Target, the HopJ type III effector protein from Marinobacter: MNVNDALRIHLASLDGGHGDFGDTLALVERHFTYQPTGFHNGPEFNAAGENMGSCKVFGIAQYCSLNEADTLKLFAQHYQQVLDNPADESHANIRQFISTGWSGIRFENAPLRLRETPPEPDTREGTHS

Starting design, a 63-residue minibinder: MLEEFEELMEWLKKQDPAYRRRVVKELREAVWPYFPPLSSAEAREIYDRMVRQLHRLDPRPDV

Predicted complex (target, then binder):
């Protein structure tokens, strides 16, 4: 299954109230090798290796040309926490993306490289979250 | 200009943490719109150095 179809199925699952952020990270790991990089989100800067979940979400969403609303859905329960707590300062990347969207996102290097084959079952596949 | 910014960063390190955080937040907002990332490699390098210094003073954890 190509990554675009897999992402569409995952988004539909999230819309139905199933799945969580761990499933988003597993999807990224199944299709991509993560390459730590610095990235900017409007005025927010993230160093290489920091906020790896945000880096991966923006990486796969950009690769698949998701709109801003669908990109936010990939944060799952963390996006809901932002919506439920509008005065809080947690989850700076989610809050900033709501404000500036794709226009504020810049990767210093490519965050994701597409895999030729899925990870082997006996590897550290999909367990990182 | 960059030397003046670096002097400001050294001065901020000596300030009250709450005051430093407020100033860093204001500097982030002021700096971001003036250095478009793709205008030139030199401008982008200057911008990236400045935002790394601000980040060092006030890291923003997330997922």
């Amino acid at each position: 299954m190509n990554v675009n179809d897999a992402l569409r199925i995952h988004l539909a699952s999230l819309d139905g109230g199933h799945g969580d952020f761990g499933d988003t990270l597993a999807l990224v790991e199944r299709h991509f090798t993560y390459q730590p990089t610095g990235f900017h989100n409007g005025p927010e800067f993230n160093a290489a290796g920091e906020n790896m979940g945000s880096c991966k979400v923006f990486g796969i969403a950009q690769y698949c040309s998701l709109n801003e609303a669908d990109t936010l859905k990939l944060f799952a329960q963390h996006y809901q926490q932002v919506l439920d707590n509008p005065a809080d300062e947690s989850h700076a990347n989610i809050r900033q993306f709501i404000s500036t969207g794709w226009s504020g996102i810049r990767f210093e290097n490519a965050p994701l490289r597409l895999r030729e084959t899925p990870p082997e079952p006996d590897t550290r596949e999909g367990t990182h979250s | 200009m960059l030397e003046e910014f670096e002097e400001l960063m050294e001065w901020l390190k000596k300030q009250d943490p709450a005051y430093r955080r407020r100033v860093v937040k204001e500097l982030r907002e002021a700096v971001w719109p003036y250095f478009p990332p793709l205008s030139s490699a030199e401008a982008r390098e200057i911008y990236d150095r400045m935002v790394r210094q601000l980040h060092r003073l006030d890291p923003r954890p997330d997922v």

The binder's second helix lay against target Gly42, Pro43, Thr100 and Gly104, and its third crossed the strands bearing target His40, Phe45 and Arg106. Its C-terminal tail ran past target Asn51 and His91 to an aromatic cluster of target Phe21, Phe75 and His78.

Structures were computed rather than measured, and every effect on binding was a judgment drawn from a prediction model's scoring of the interface. Each round mutated the best binder so far, the working design, and was compared with it.

Round 1 combined p.Trp32His, p.Arg60Ser and p.Asp62Asn. Trp32 had covered the patch around target Pro43, Arg60 had paired with target Glu44, and Asp62 had hydrogen-bonded to the target's His91 loop. The variant was strongly disfavored by the calculation and could not be placed reliably. Lost ring surface or either lost charge could have been responsible.

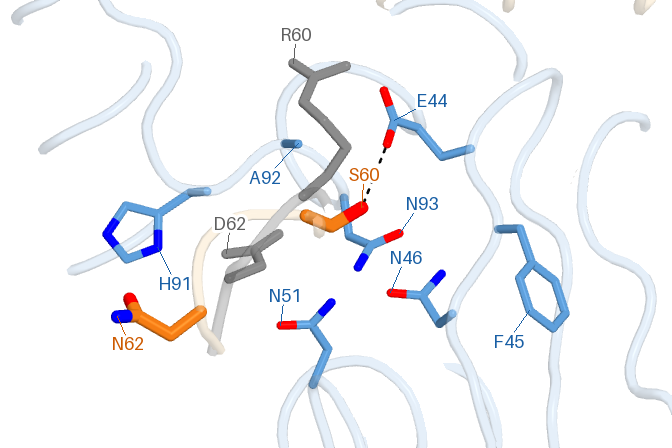
Binder mutations p.Asp62Asn and p.Arg60Ser near target Glu44, Asn51 and His91, with old side chains gray, new ones orange and target residues blue. Throughout, dashed lines are the polar contacts of just the one model drawn; the description keeps to bonds found in a majority of the models.

Round 2 paired p.Pro37Ala, in a loop without lasting target contact, with p.Arg52Asn, where arginine had touched target Phe45 and formed a salt bridge with target Glu108. The result was predicted to bind more weakly. Asn52 still met Phe45, but the bridge disappeared, a plausible cause, and binder Arg44 also left target Arg106.

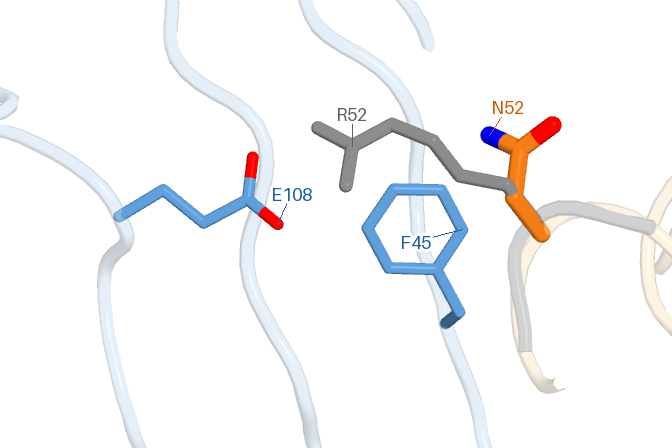
p.Arg52Asn beside target Phe45 and Glu108.

In round 3, p.His55Asn replaced a third-helix histidine that had rested on target Phe45 and hydrogen-bonded to its backbone and to target Glu50. The variant was far inferior by the score, with no dependable binding mode. Asparagine can hydrogen-bond too, but probably lacked the ring's reach and surface.

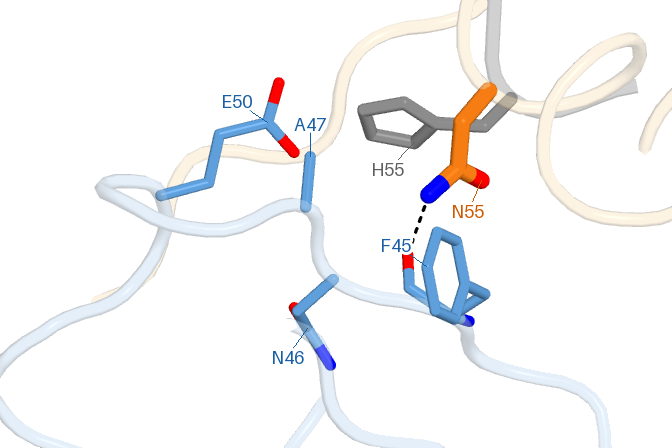
p.His55Asn beside target Phe45 and Glu50.

Round 4 introduced p.Glu29Pro and p.Val51Gly at helical positions that had contacted target Pro43 and Phe45, respectively. Predicted binding was much weaker, and the complex became uncertain. Proline and glycine both tend to destabilize helices, so either may have undermined the binding face.

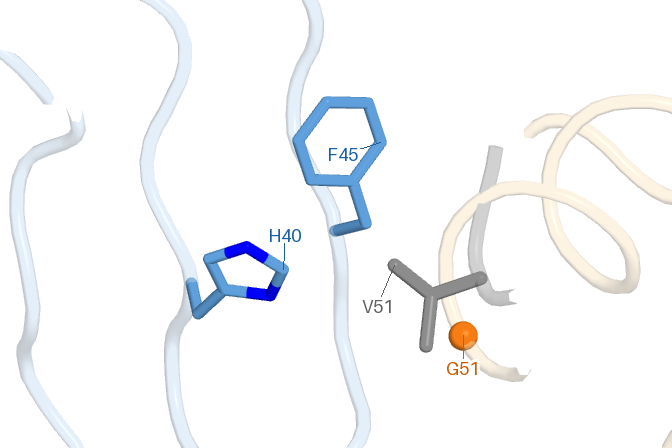
p.Val51Gly near target His40 and Phe45.

Round 5 brought together p.Trp32Tyr, p.His55Tyr and p.Val63Thr. The old residues had sat against target Pro43, target Phe45 and the target's aromatic cluster, in that order. The calculation heavily disfavored the set and found no convincing placement. Either new ring may have fitted poorly, or threonine's hydroxyl may have been unwelcome among aromatics.

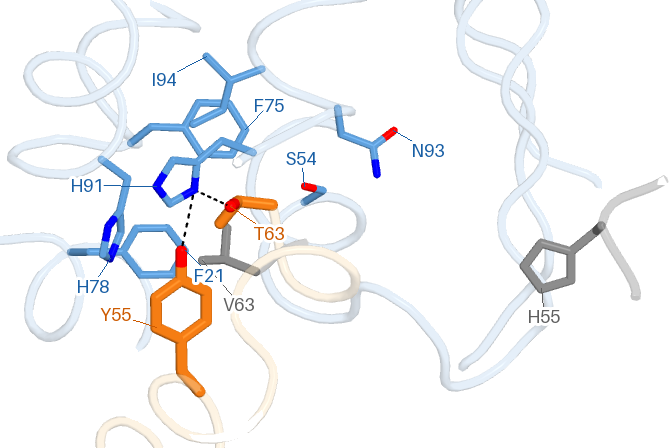
p.Val63Thr and p.His55Tyr, with target Phe21, Phe75 and His78.

Round 6 tested p.Arg28Phe, at a second-helix arginine that had leaned on target Pro43. It was inferior by the score, and its position on the target was doubtful. Although aromatic rings often stack well on proline, this site apparently preferred a flexible, charged side chain.

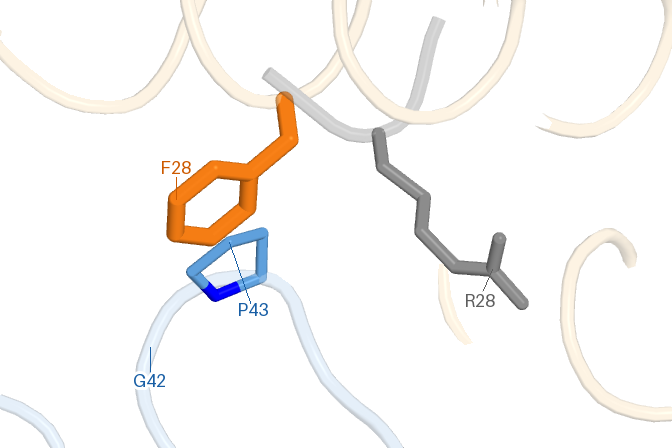
p.Arg28Phe laid onto the earlier pose, near target Gly42 and Pro43.

In round 7, p.Trp32Ile changed the residue spanning target Gly42, Pro43, Thr100 and Gly104. The variant was predicted to bind much more weakly and had no trustworthy pose. Glycines leave backbone exposed, which a broad, flat indole probably covered better than a short, branched chain could.

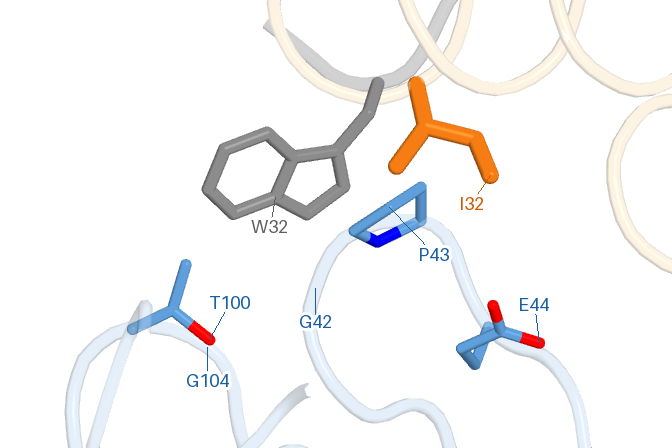
p.Trp32Ile laid onto the earlier pose, near target Gly42, Pro43, Thr100 and Gly104.

Round 8 combined p.Tyr47Ile and p.Asp62Glu. Tyr47 had grazed target His40, Gly42 and Arg106, while Asp62 had engaged target Asn51 and His91 through Asn93. The pair was strongly disfavored by the calculation, leaving the interface unresolved. Glutamate's extra length may have misaligned the hydrogen bonds, though losing the ring could also have mattered.

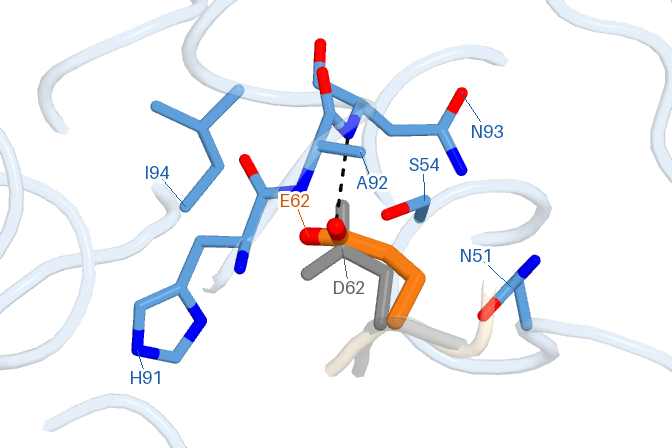
p.Asp62Glu near target Asn51, His91 and Asn93.

Round 9 made p.Pro37Glu, p.Arg44Tyr and p.His55Phe. Pro37 had lacked a regular partner, Arg44 had lain alongside target Arg106, and His55 had bridged target Phe45 and Glu50. This design was far inferior by the score and did not dock convincingly. Phenylalanine's inability to supply histidine's hydrogen bonds was one possible reason.

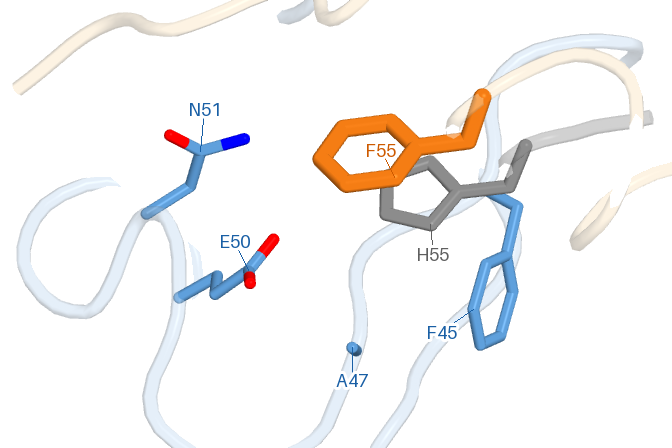
p.His55Phe beside target Phe45 and Glu50.

Round 10 applied p.Glu29Gln and p.Tyr47Phe to the still unchanged starting design. Glu29 had touched target Pro43, and Tyr47 had skimmed target His40, Gly42 and Arg106. The variant was predicted to bind more tightly and became the working design. Gln29 left Pro43, which Phe47 now brushed. Binder Lys25 and Arg28 gained salt bridges to target Glu89 and Glu44, respectively, and binder Asp48 settled against target His40, while binder His55 lost its bond to the target backbone. A small repositioning may have improved charge pairing, but neither mutation could be credited alone.

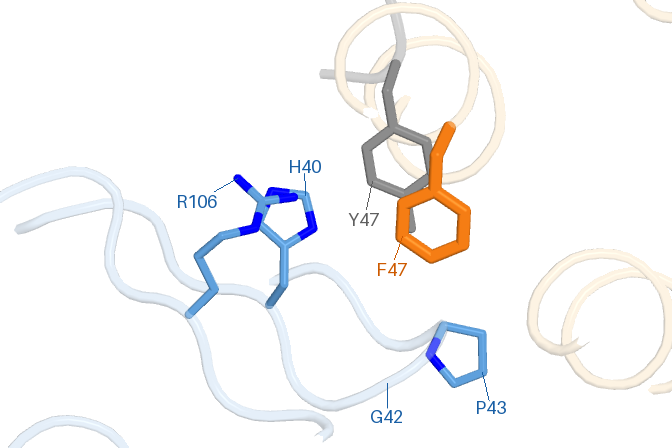
p.Tyr47Phe near target His40, Gly42, Pro43 and Arg106.

Round 11 tested p.Pro33Asp, at a second-helix position with no persistent target contact. It was favored by the calculation and carried forward. Asp33 found no partner either, so contacts did not explain the gain; removing a proline may have steadied the helix next to binder Trp32.

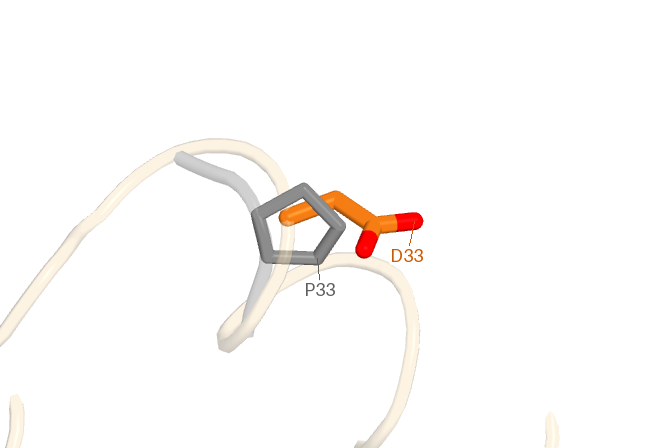
p.Pro33Asp, with no target residue close enough to draw.

In round 12, p.Arg44Glu reversed a positive charge that had lain against the likewise positive target Arg106. The variant was predicted to bind far more weakly. The new glutamate did form a salt bridge with Arg106, but binder Arg28 and Val51 lost contact with target Pro43. An attractive local pair may have come at the expense of the wider fit.

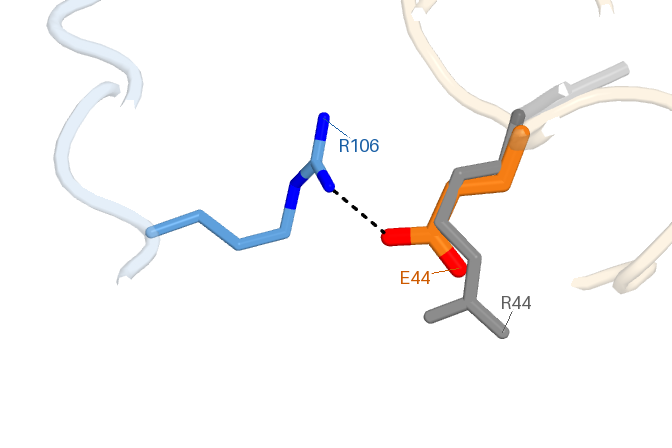
p.Arg44Glu beside target Arg106.

Round 13 combined p.Trp32Arg, p.Leu38Ala and p.Asp62Met. Trp32 had covered the target's Pro43 patch, Leu38 had made no sustained contact, and Asp62 had held the target's His91 loop. The outcome was much inferior by the score, with no credible complex. Losing the indole or the carboxylate seemed the likeliest cause.

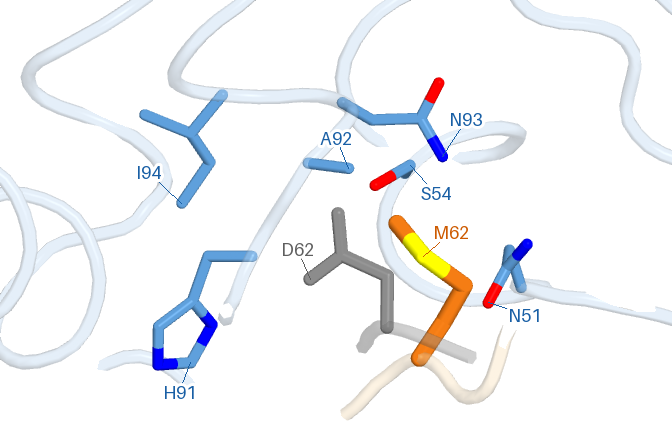
p.Asp62Met near target Asn51, His91 and Asn93.

Round 14 paired p.Gln53Met, at a third-helix position without a consistent partner, with p.Pro61Ile, where the tail had lightly touched target Asn51. Predicted binding was about the same, and neither was kept. Met53 stayed unengaged, while Ile61 reached target Glu50. The tail gained contacts with target His91 but shed others with target Asn51, Ala92 and Asn93, perhaps an even trade.

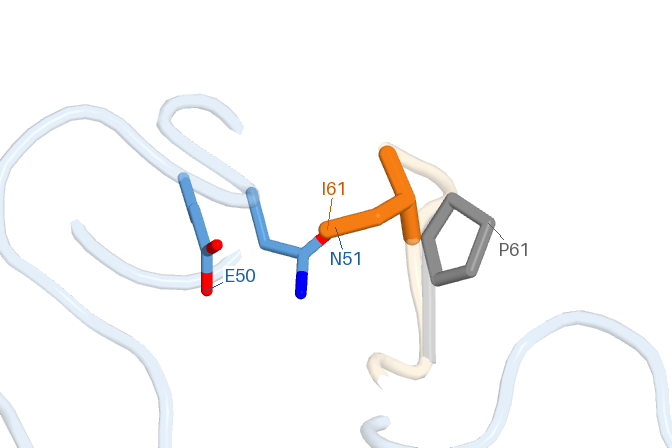
p.Pro61Ile in the double mutant, near target Glu50 and Asn51.

Round 15 tried p.Pro61Ile alone, again replacing the proline beside target Asn51. The calculation rated it about level with the working design, which stayed in place. Ile61 met target Glu50 as before, but losses elsewhere, including binder Asp62's bond to target Ala92, may have offset that.

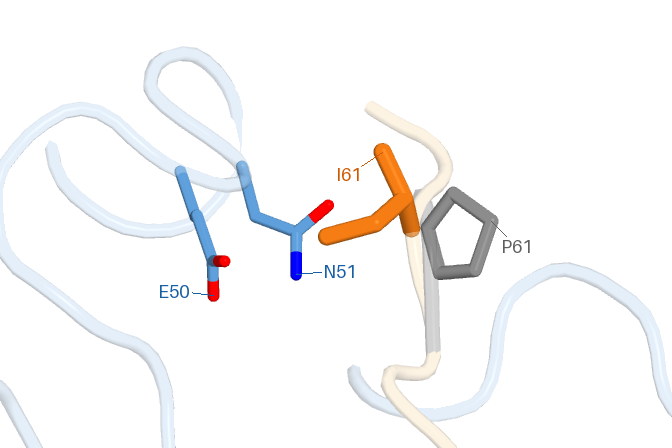
p.Pro61Ile alone, near target Glu50 and Asn51.

Round 16 joined p.Lys13Arg and p.Asp16Glu to p.Pro61Ile. Lys13, in the first helix, and Asp16, in the following loop, had made no stable target contacts; Pro61 had grazed target Asn51. The combination was superior by the score, and all three entered the working design. Ile61 touched target Glu50 and binder Val63 added target His91, while binder Asp62 lost some contacts. Because p.Pro61Ile alone had been neutral, one or both of its companions presumably contributed, although neither engaged the target.

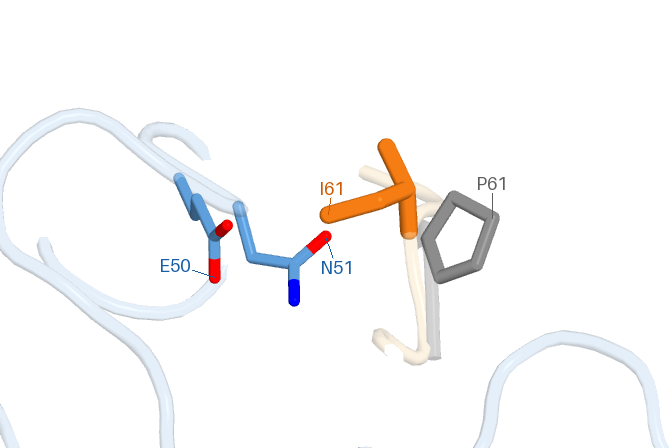
p.Pro61Ile in the triple mutant, near target Glu50 and Asn51.

In round 17, p.Lys25Tyr replaced the second-helix lysine paired with target Glu89. It was sharply disfavored by the calculation, and no reliable arrangement emerged. Uncharged tyrosine could not preserve the salt bridge, which probably helped to orient the helix.

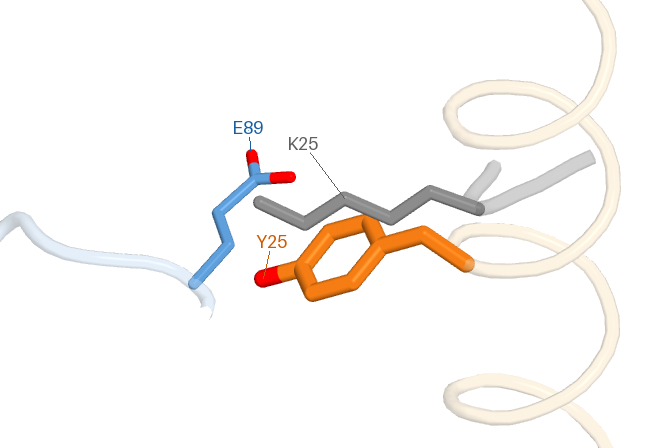
p.Lys25Tyr laid onto the earlier pose, beside target Glu89.

Round 18 introduced p.Arg44Thr and p.Phe47Trp. Arg44 had contacted target Arg106, and Phe47 had brushed target His40, Gly42, Pro43 and Arg106. The variant was predicted to bind much more weakly. Neither new residue held a contact, and binder Asp48 and Val63 lost their packing against target His40 and His91, respectively. Threonine may have been too short, or tryptophan too bulky.

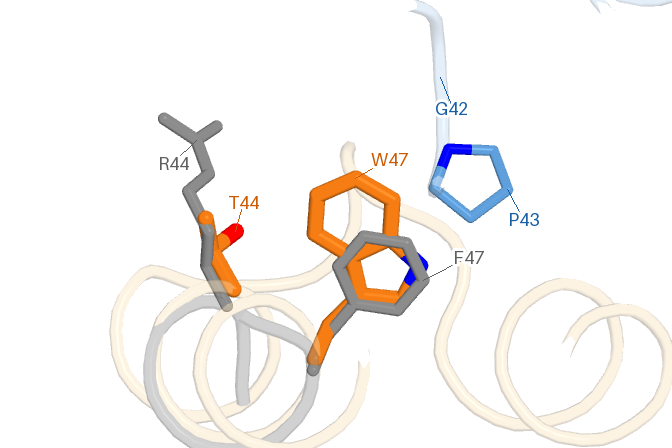
p.Phe47Trp and p.Arg44Thr with target Gly42 and Pro43, the old binder laid onto the new pose.

Round 19 made p.Trp32Leu, p.Asp48Gln and p.Asp62Gln. Trp32 had lain over the target's Pro43 patch, Asp48 had touched target His40 and paired with target Arg106, and Asp62 had bonded to target Asn51 and His91. The set was far inferior by the score and its placement was uncertain. Removing the large ring and two negative charges plausibly weakened several parts of the site.

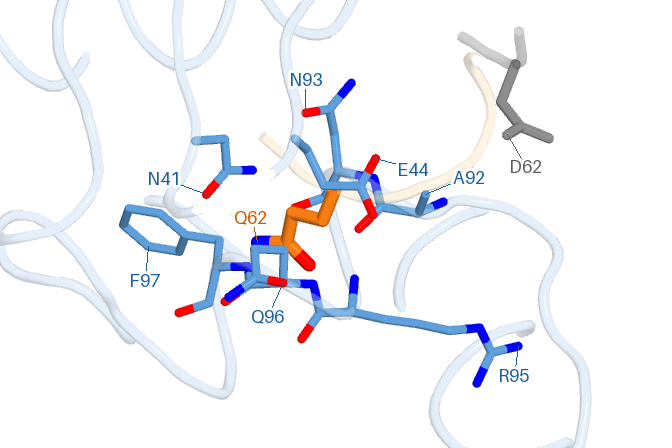
p.Asp62Gln laid onto the earlier pose, with target Glu44, Ala92 and Asn93.

The best design overall came from round 16 and was predicted to bind far more tightly than the start, with a confidently modelled interface. It carried p.Lys13Arg, p.Asp16Glu, p.Glu29Gln, p.Pro33Asp, p.Tyr47Phe and p.Pro61Ile.

Final sequence: MLEEFEELMEWLRKQEPAYRRRVVKELRQAVWDYFPPLSSAEAREIFDRMVRQLHRLDPRIDV

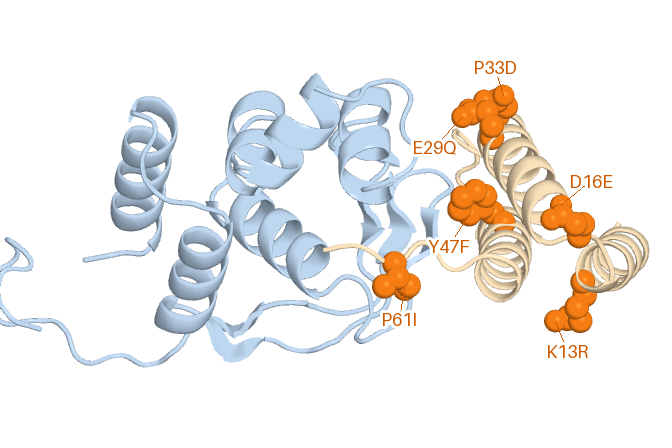
The final complex, with the target pale blue, the binder pale orange and side chains differing from the start as orange spheres.

Taken together, the predictions favored three contact regions. On the binder's second helix, they preferred the broad ring of Trp32 over target Gly42, Pro43, Thr100 and Gly104, with positive Lys25 and Arg28 facing target Glu89 and Glu44. On the third helix, they favored Val51, Arg52 and His55 around target Phe45, with the histidine hydrogen-bonding to target Glu50, and Asp48 and Arg52 pairing with target Arg106 and Glu108. In the tail, they retained positive Arg60 by target Glu44, short, acidic Asp62 at target His91, and nonpolar Val63 in the aromatic cluster, although these three were only ever changed alongside other residues.

The calculation disfavored shrinking binder Trp32 or His55, putting aromatics in place of binder Lys25 or Arg28, and reversing binder Arg44, even to gain a salt bridge. The predicted gains all came from mutations at the rim of the interface or away from it, which left the central side chains in place.